Nanobody design against a Planctomycetota anti-sigma factor antagonist

Target, the anti-sigma factor antagonist: MTTDSLYVTREVGDVTVVSFQQSQILDAMTIERMGTTLKALIEGKANGRFVFDFSHVTYMSSSALGMLIGLQRRILQEQAQLKLCGVRDDIMEVFRITKLDTVFDIYKDIRATTEAFRKNL

Starting nanobody, numbered sequentially like the target: QVQLVESGGGLVQAGGSLRLSCAASGYTFSSYNYGWYRQAPGKERELVAGIISGIDSTYYADSVKGRFTISRDNAKNTVYLQMNSLKPEDTAVYYCAAAPLGRTIFQYWGQGTQVTVSS

The two are predicted to dock like this:
Amino acid sequence: MTTDSLYVTREVGDVTVVSFQQSQILDAMTIERMGTTLKALIEGKANGRFVFDFSHVTYMSSSALGMLIGLQRRILQEQAQLKLCGVRDDIMEVFRITKLDTVFDIYKDIRATTEAFRKNL
Amino acid sequence: QVQLVESGGGLVQAGGSLRLSCAASGYTFSSYNYGWYRQAPGKERELVAGIISGIDSTYYADSVKGRFTISRDNAKNTVYLQMNSLKPEDTAVYYCAAAPLGRTIFQYWGQGTQVTVSS
């Protein structure tokens, strides 16, 4: 499975936007590859600014949530910044129940994340 | 309004231990993530350790992993840094820092406490 089938990246100013391409993030090997390649991306850009866009994602397994926690820990270790956006309501409810809404900085869409970065929020 | 006061610094021989404390006041303690940073003379401030309070998860700089432990006591509104197996290169001013939940940029900083490790 190639990285392009998992997510695409683009640069918006100094912000790296990661847009997930799979509607369901379920498979353990897929999740491991996502985690490994995204961790390398974060490590490659110390003090980087990242956006993870979930607008195409309709389901995430518990393993996928664990992967996101691991990436947040790496973000903090690299003194980088991560904002999430496009999390649909049913996934947001899972975030709330598991307290991930207190772990991540979550916005409506990409535009809101870039505005927040512009304000140094 | 948010205040962080570090204590517990001092002079210690290499191989020794110290425990730093960070007393937090002026806000709801559980609404923030906490971290310890340090700055040696002539060097940039660097991460030492931190807590993601919402899930009680900790993270460490590679240089201190296995030797330092961050913890907290919610009843005392206090964050700790247990420093074991200290080395001369750990000599620095240590700062406690806080950021609102979800944020990764620390907005509030203490005044710092000096740690000096002699050979």

All structures and outcomes here are computed, not measured, and real binding may differ.

1. The first candidate combines Y59->N in the binder's CDR2 with L101->Y in CDR3. Y59 lies against target L76 and Q77, and L101 against target T102. The pair is predicted to diminish binding sharply, and no reliable pose emerges. Losing the ring at 59 may matter, but either mutation could be responsible.

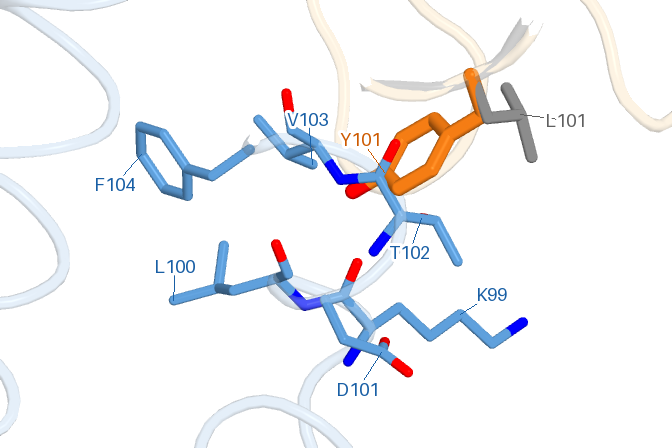
L101->Y overlaid on the earlier pose near target K99 to F104, with the old side chain gray, the new one orange and target residues blue. Each close-up shows one of several predicted models, with close polar atoms joined by dashes; the text follows the consensus of the predictions, so the two can differ.

2. Next come S57->N in CDR2 and R103->G in CDR3. S57 only grazes target R73, as R103 does target D105 and L121. The calculation strongly disfavors the pair. The pose becomes uncertain, which such light contacts do not explain.

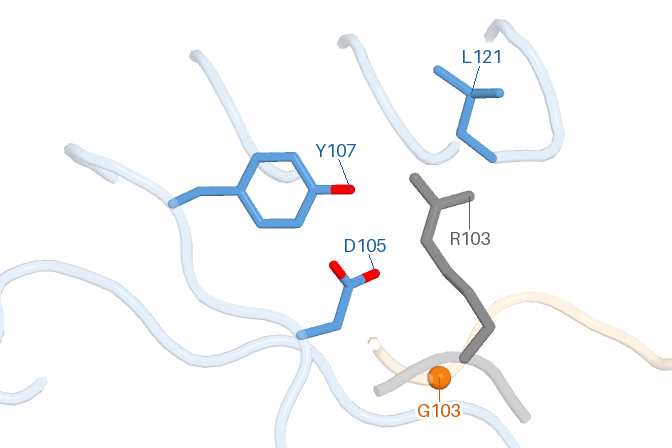
R103->G overlaid on the earlier pose, with target D105, Y107 and L121.

3. L101->T and G102->W alter neighboring CDR3 residues that meet target T102, the leucine by packing and the glycine by a hydrogen bond between backbones. The predicted effect is strongly negative. No dependable pose is found, perhaps because a rigid indole fits poorly here.

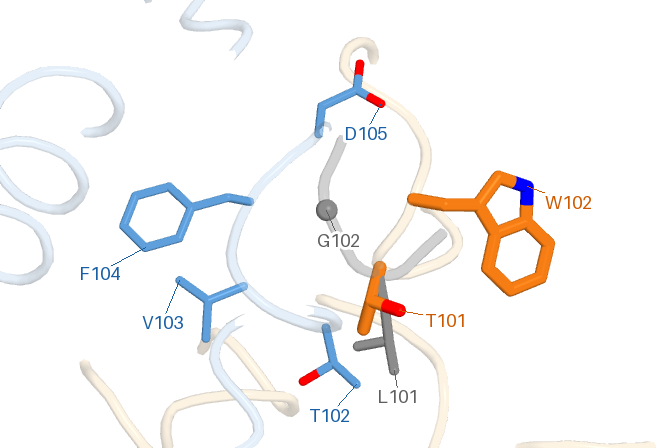
G102->W and L101->T overlaid on the earlier pose, with target T102 to D105.

4. Y59->F removes just the hydroxyl from the ring resting on target L76 and Q77. This candidate scores below the parent sequence, which is still the starting nanobody. Its pose is too uncertain to show why.

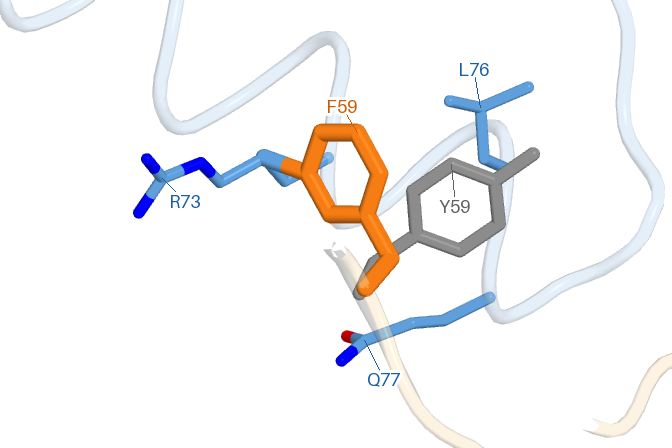
Y59->F with target R73, L76 and Q77.

5. G102->R adds a long, charged side chain where glycine offers only a backbone hydrogen bond to target T102. It is predicted to boost binding greatly, and the candidate becomes the parent sequence. R102 hydrogen bonds to the backbone of target D101 and packs against T102, F104 and D105. Arginine probably suits this site by pairing a long stem for packing with a tip that donates hydrogen bonds. Elsewhere, binder Y37 gains a hydrogen bond to target Q79 and binder I55 reaches target K99 and L100, while binder T58 loses its bond to target R73.

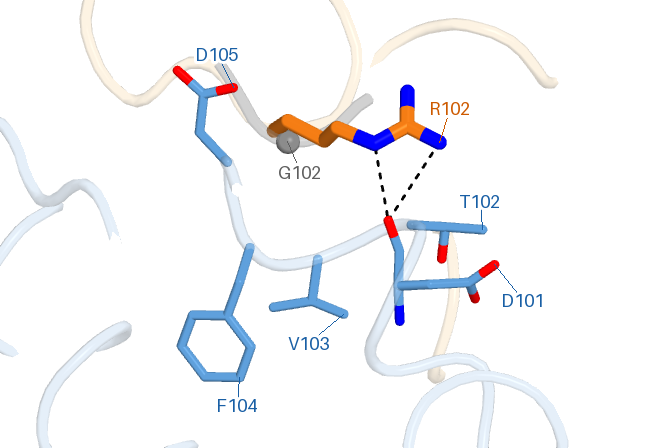
G102->R with target D101 to D105.

6. L101->V replaces a leucine that now only brushes target T102, and R102->I replaces the arginine spanning target D101 to D105. The candidate falls far below the parent sequence in the calculation. It has no reliable pose, plausibly because isoleucine lacks arginine's reach and polar tip.

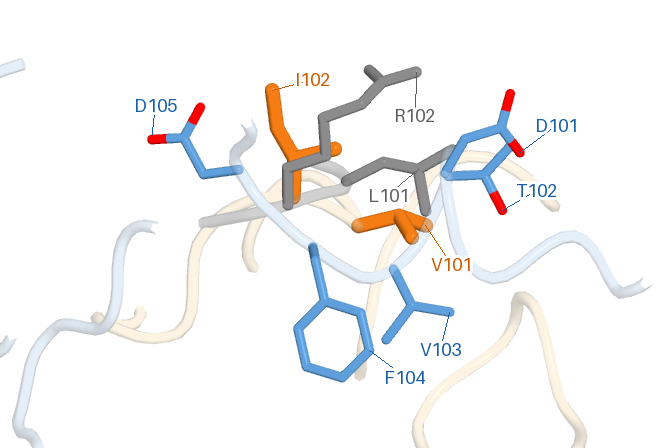
R102->I and L101->V with target D101 to D105.

7. S57->Y is paired with F106->I in CDR3. In this parent sequence, S57 hydrogen bonds to target R73, and F106 lightly touches target L76 and Q79. Predicted binding is greatly diminished. Y57 packs on target I69 and R73 without that bond, and I106 makes no lasting contact. Binder K65 and R103 also approach target R73 and K83, respectively, so repulsion between positive charges may contribute.

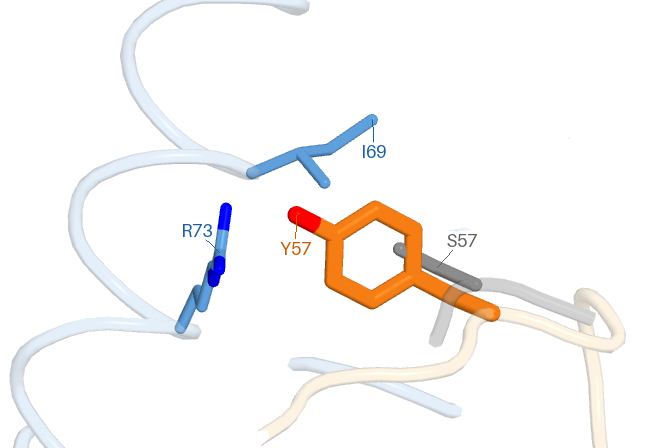
S57->Y with target I69 and R73.

8. R102->H puts a shorter ring in place of the arginine bonded to the target's D101 backbone. The calculation disfavors it heavily. H102 makes a backbone hydrogen bond with target T102 and packs against V103, F104 and D105, but the D101 bond disappears, along with the Y37 and I55 contacts that arrived with arginine. Packing alone seems insufficient here.

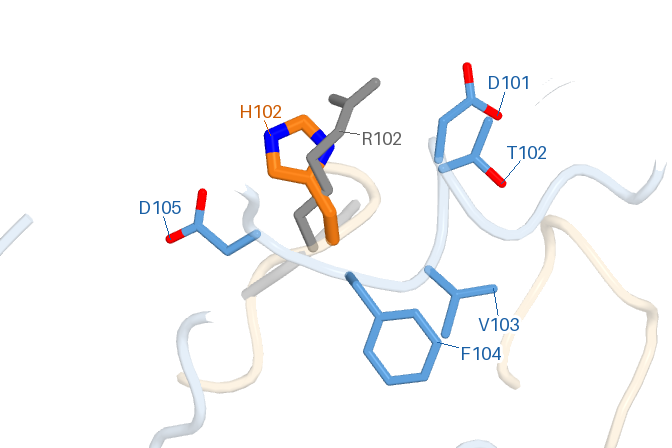
R102->H with target D101 to D105.

9. L101->N and R103->A change a residue grazing target T102 and one resting on target L121. The predicted effect is about neutral, and neither is kept. N101 still grazes T102, A103 brushes target L76, and binder Y60 loses its backbone bond to target Q77. The L121 contact appears dispensable in this combination.

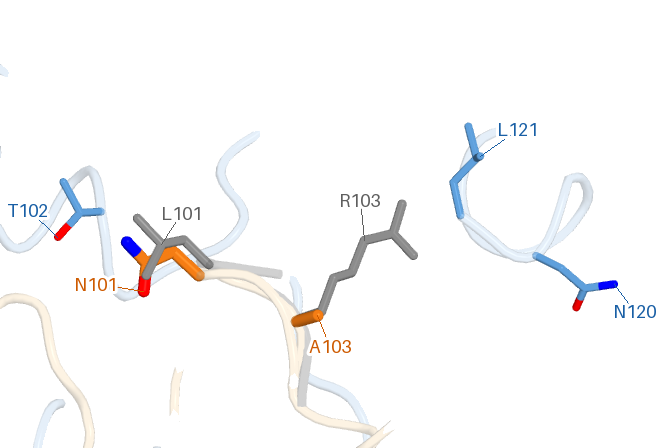
R103->A and L101->N with target T102, N120 and L121.

10. L101->R with R102->G moves the arginine one place back, from its site on target D101 to D105 to a position barely meeting target T102. The result scores far below the parent sequence. R101 packs on T102, and G102 has only a backbone bond to it. Binder R103 forms a salt bridge with target D105 but nears the like-charged K83. Arginine's benefit apparently depends on its exact position.

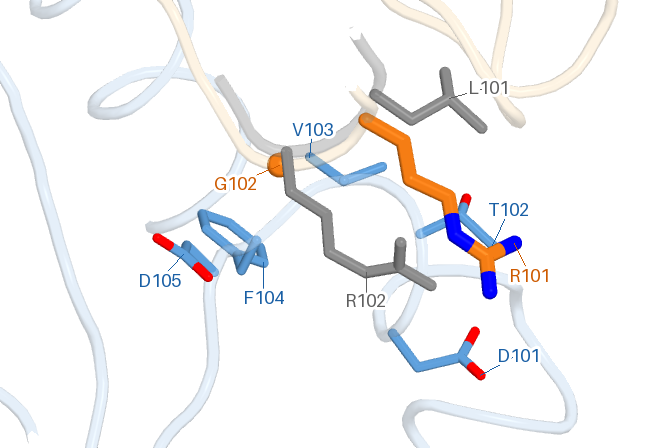
R102->G and L101->R with target D101 to D105.

11. R102->N substitutes a short amide for the side chain that bonds to target D101 and covers T102, F104 and D105. A large drop in binding is predicted. N102 holds only a backbone hydrogen bond with T102, suggesting that polarity without length is not enough.

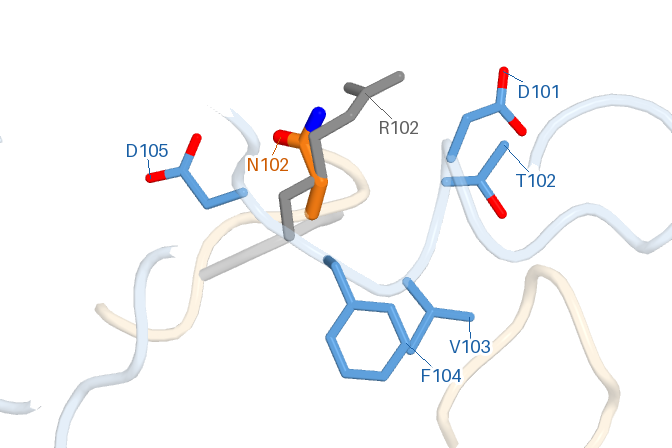
R102->N with target D101 to D105.

12. S57->D and Y59->F alter two CDR2 residues facing a target helix, where S57 hydrogen bonds to R73 and Y59 lies on R73 and L76. The calculation favors the pair, which forms the new parent sequence. D57 makes a salt bridge with R73, and F59 packs against R73, L76 and Q77. Binder I52 gains contact with target Q72, and binder F106 with target L76 and the Q79 backbone. Charge pairing is a plausible cause, since Y59->F alone was disfavored earlier, but that was in another background and S57->D is not isolated.

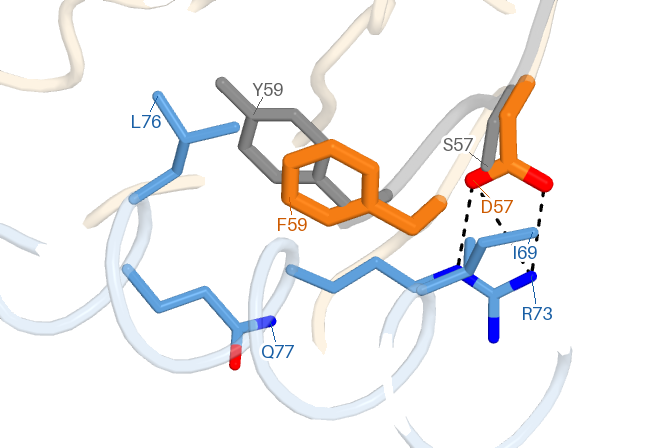
Y59->F and S57->D with target I69, R73, L76 and Q77.

13. F106->V shrinks a residue that now packs against target L76 and Q79 and bonds through its backbone to Q79. Predicted binding is essentially unchanged, and the parent sequence stays. V106 has no stable contact, while binder R102 gains a backbone bond with target T102. The ring seems to contribute little overall.

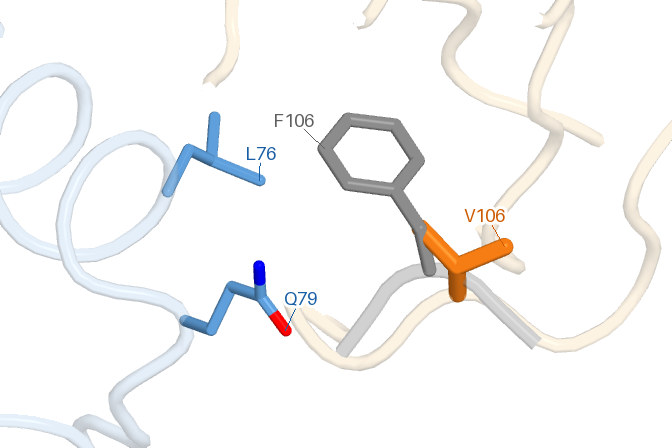
F106->V with target L76 and Q79.

14. I52->L in CDR2 accompanies F106->I. I52 sits against target Q72, L76 and V103, and F106 against target L76 and Q79. Together they are predicted to boost binding, and both enter the parent sequence. L52 only skims target I69, L76 and V103, I106 has no lasting contact, and binder R102 adds a backbone bond with target T102. That bond also appeared in the neutral F106->V candidate, so the contacts do not explain the gain.

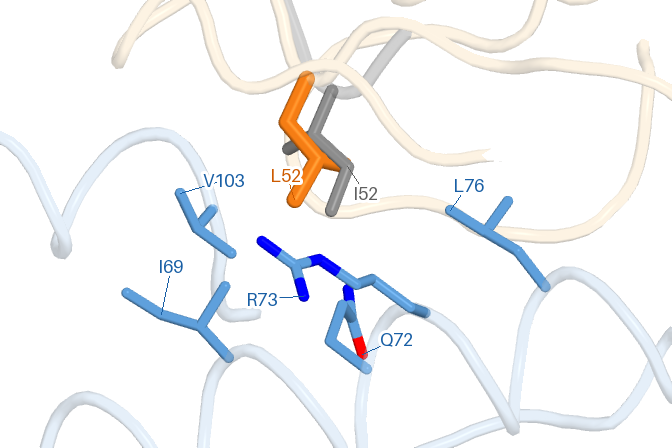
I52->L with target I69, Q72, R73, L76 and V103.

15. L101->N, this time alone, replaces the leucine at the edge of target T102. The predicted effect is negative, so leucine stays. N101 touches T102 just as lightly, leaving the contacts no guide to the cause.

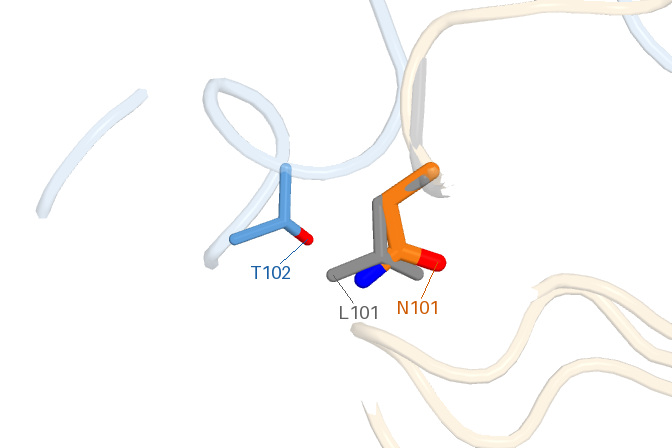
L101->N with target T102.

16. I105->F enlarges the CDR3 residue packed against Q81 on a target strand. The mutation scores below the parent sequence and is dropped. F105 barely meets Q81, suggesting that a flat ring fits less well than the compact, branched isoleucine.

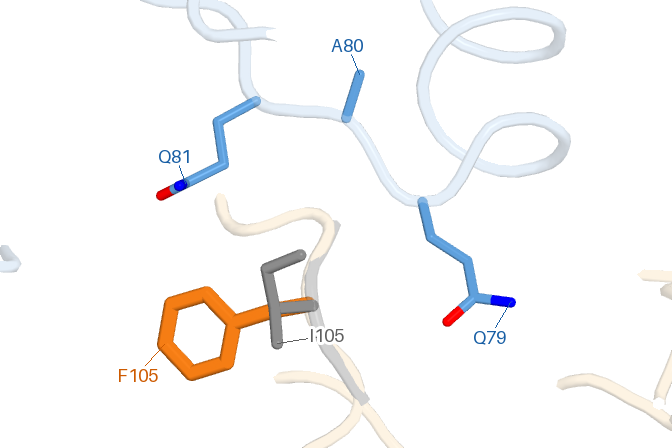
I105->F with target Q79, A80 and Q81.

The best design is candidate 14, carrying I52->L, S57->D, Y59->F, G102->R and F106->I. It scores far above the starting nanobody and has a confidently predicted interface.

Final sequence: QVQLVESGGGLVQAGGSLRLSCAASGYTFSSYNYGWYRQAPGKERELVAGILSGIDDTFYADSVKGRFTISRDNAKNTVYLQMNSLKPEDTAVYYCAAAPLRRTIIQYWGQGTQVTVSS

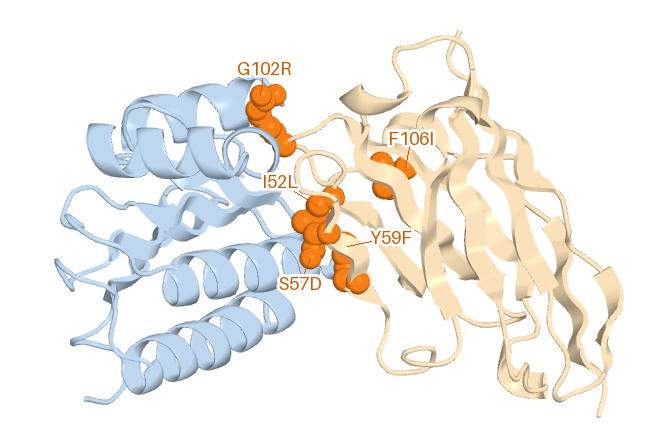
The final complex, with the target pale blue, the binder pale orange and side chains that differ from the start as orange spheres.

For this target, the predictions most clearly favor arginine at binder position 102, reaching the target's D101 backbone and lying across T102, F104 and D105. In CDR2 they favor, as a pair, an acidic D57 facing target R73 and an aromatic F59 over R73 and L76. Aliphatic side chains supply further packing: binder I55 on target I69, K99, L100 and V103, binder L47 on target Q77, and binder I105 on target Q81. The small, polar binder T104 packs against target I75 and L76 and bonds to the A80 backbone. Leucine at 52 and isoleucine at 106 are favored together despite little direct contact, and leucine is preferred to asparagine at 101.

The predictions argue against replacing or shifting binder R102, putting phenylalanine at 105 and, more tentatively, placing a bulky residue at 57 or bringing positive charges near target R73 and K83.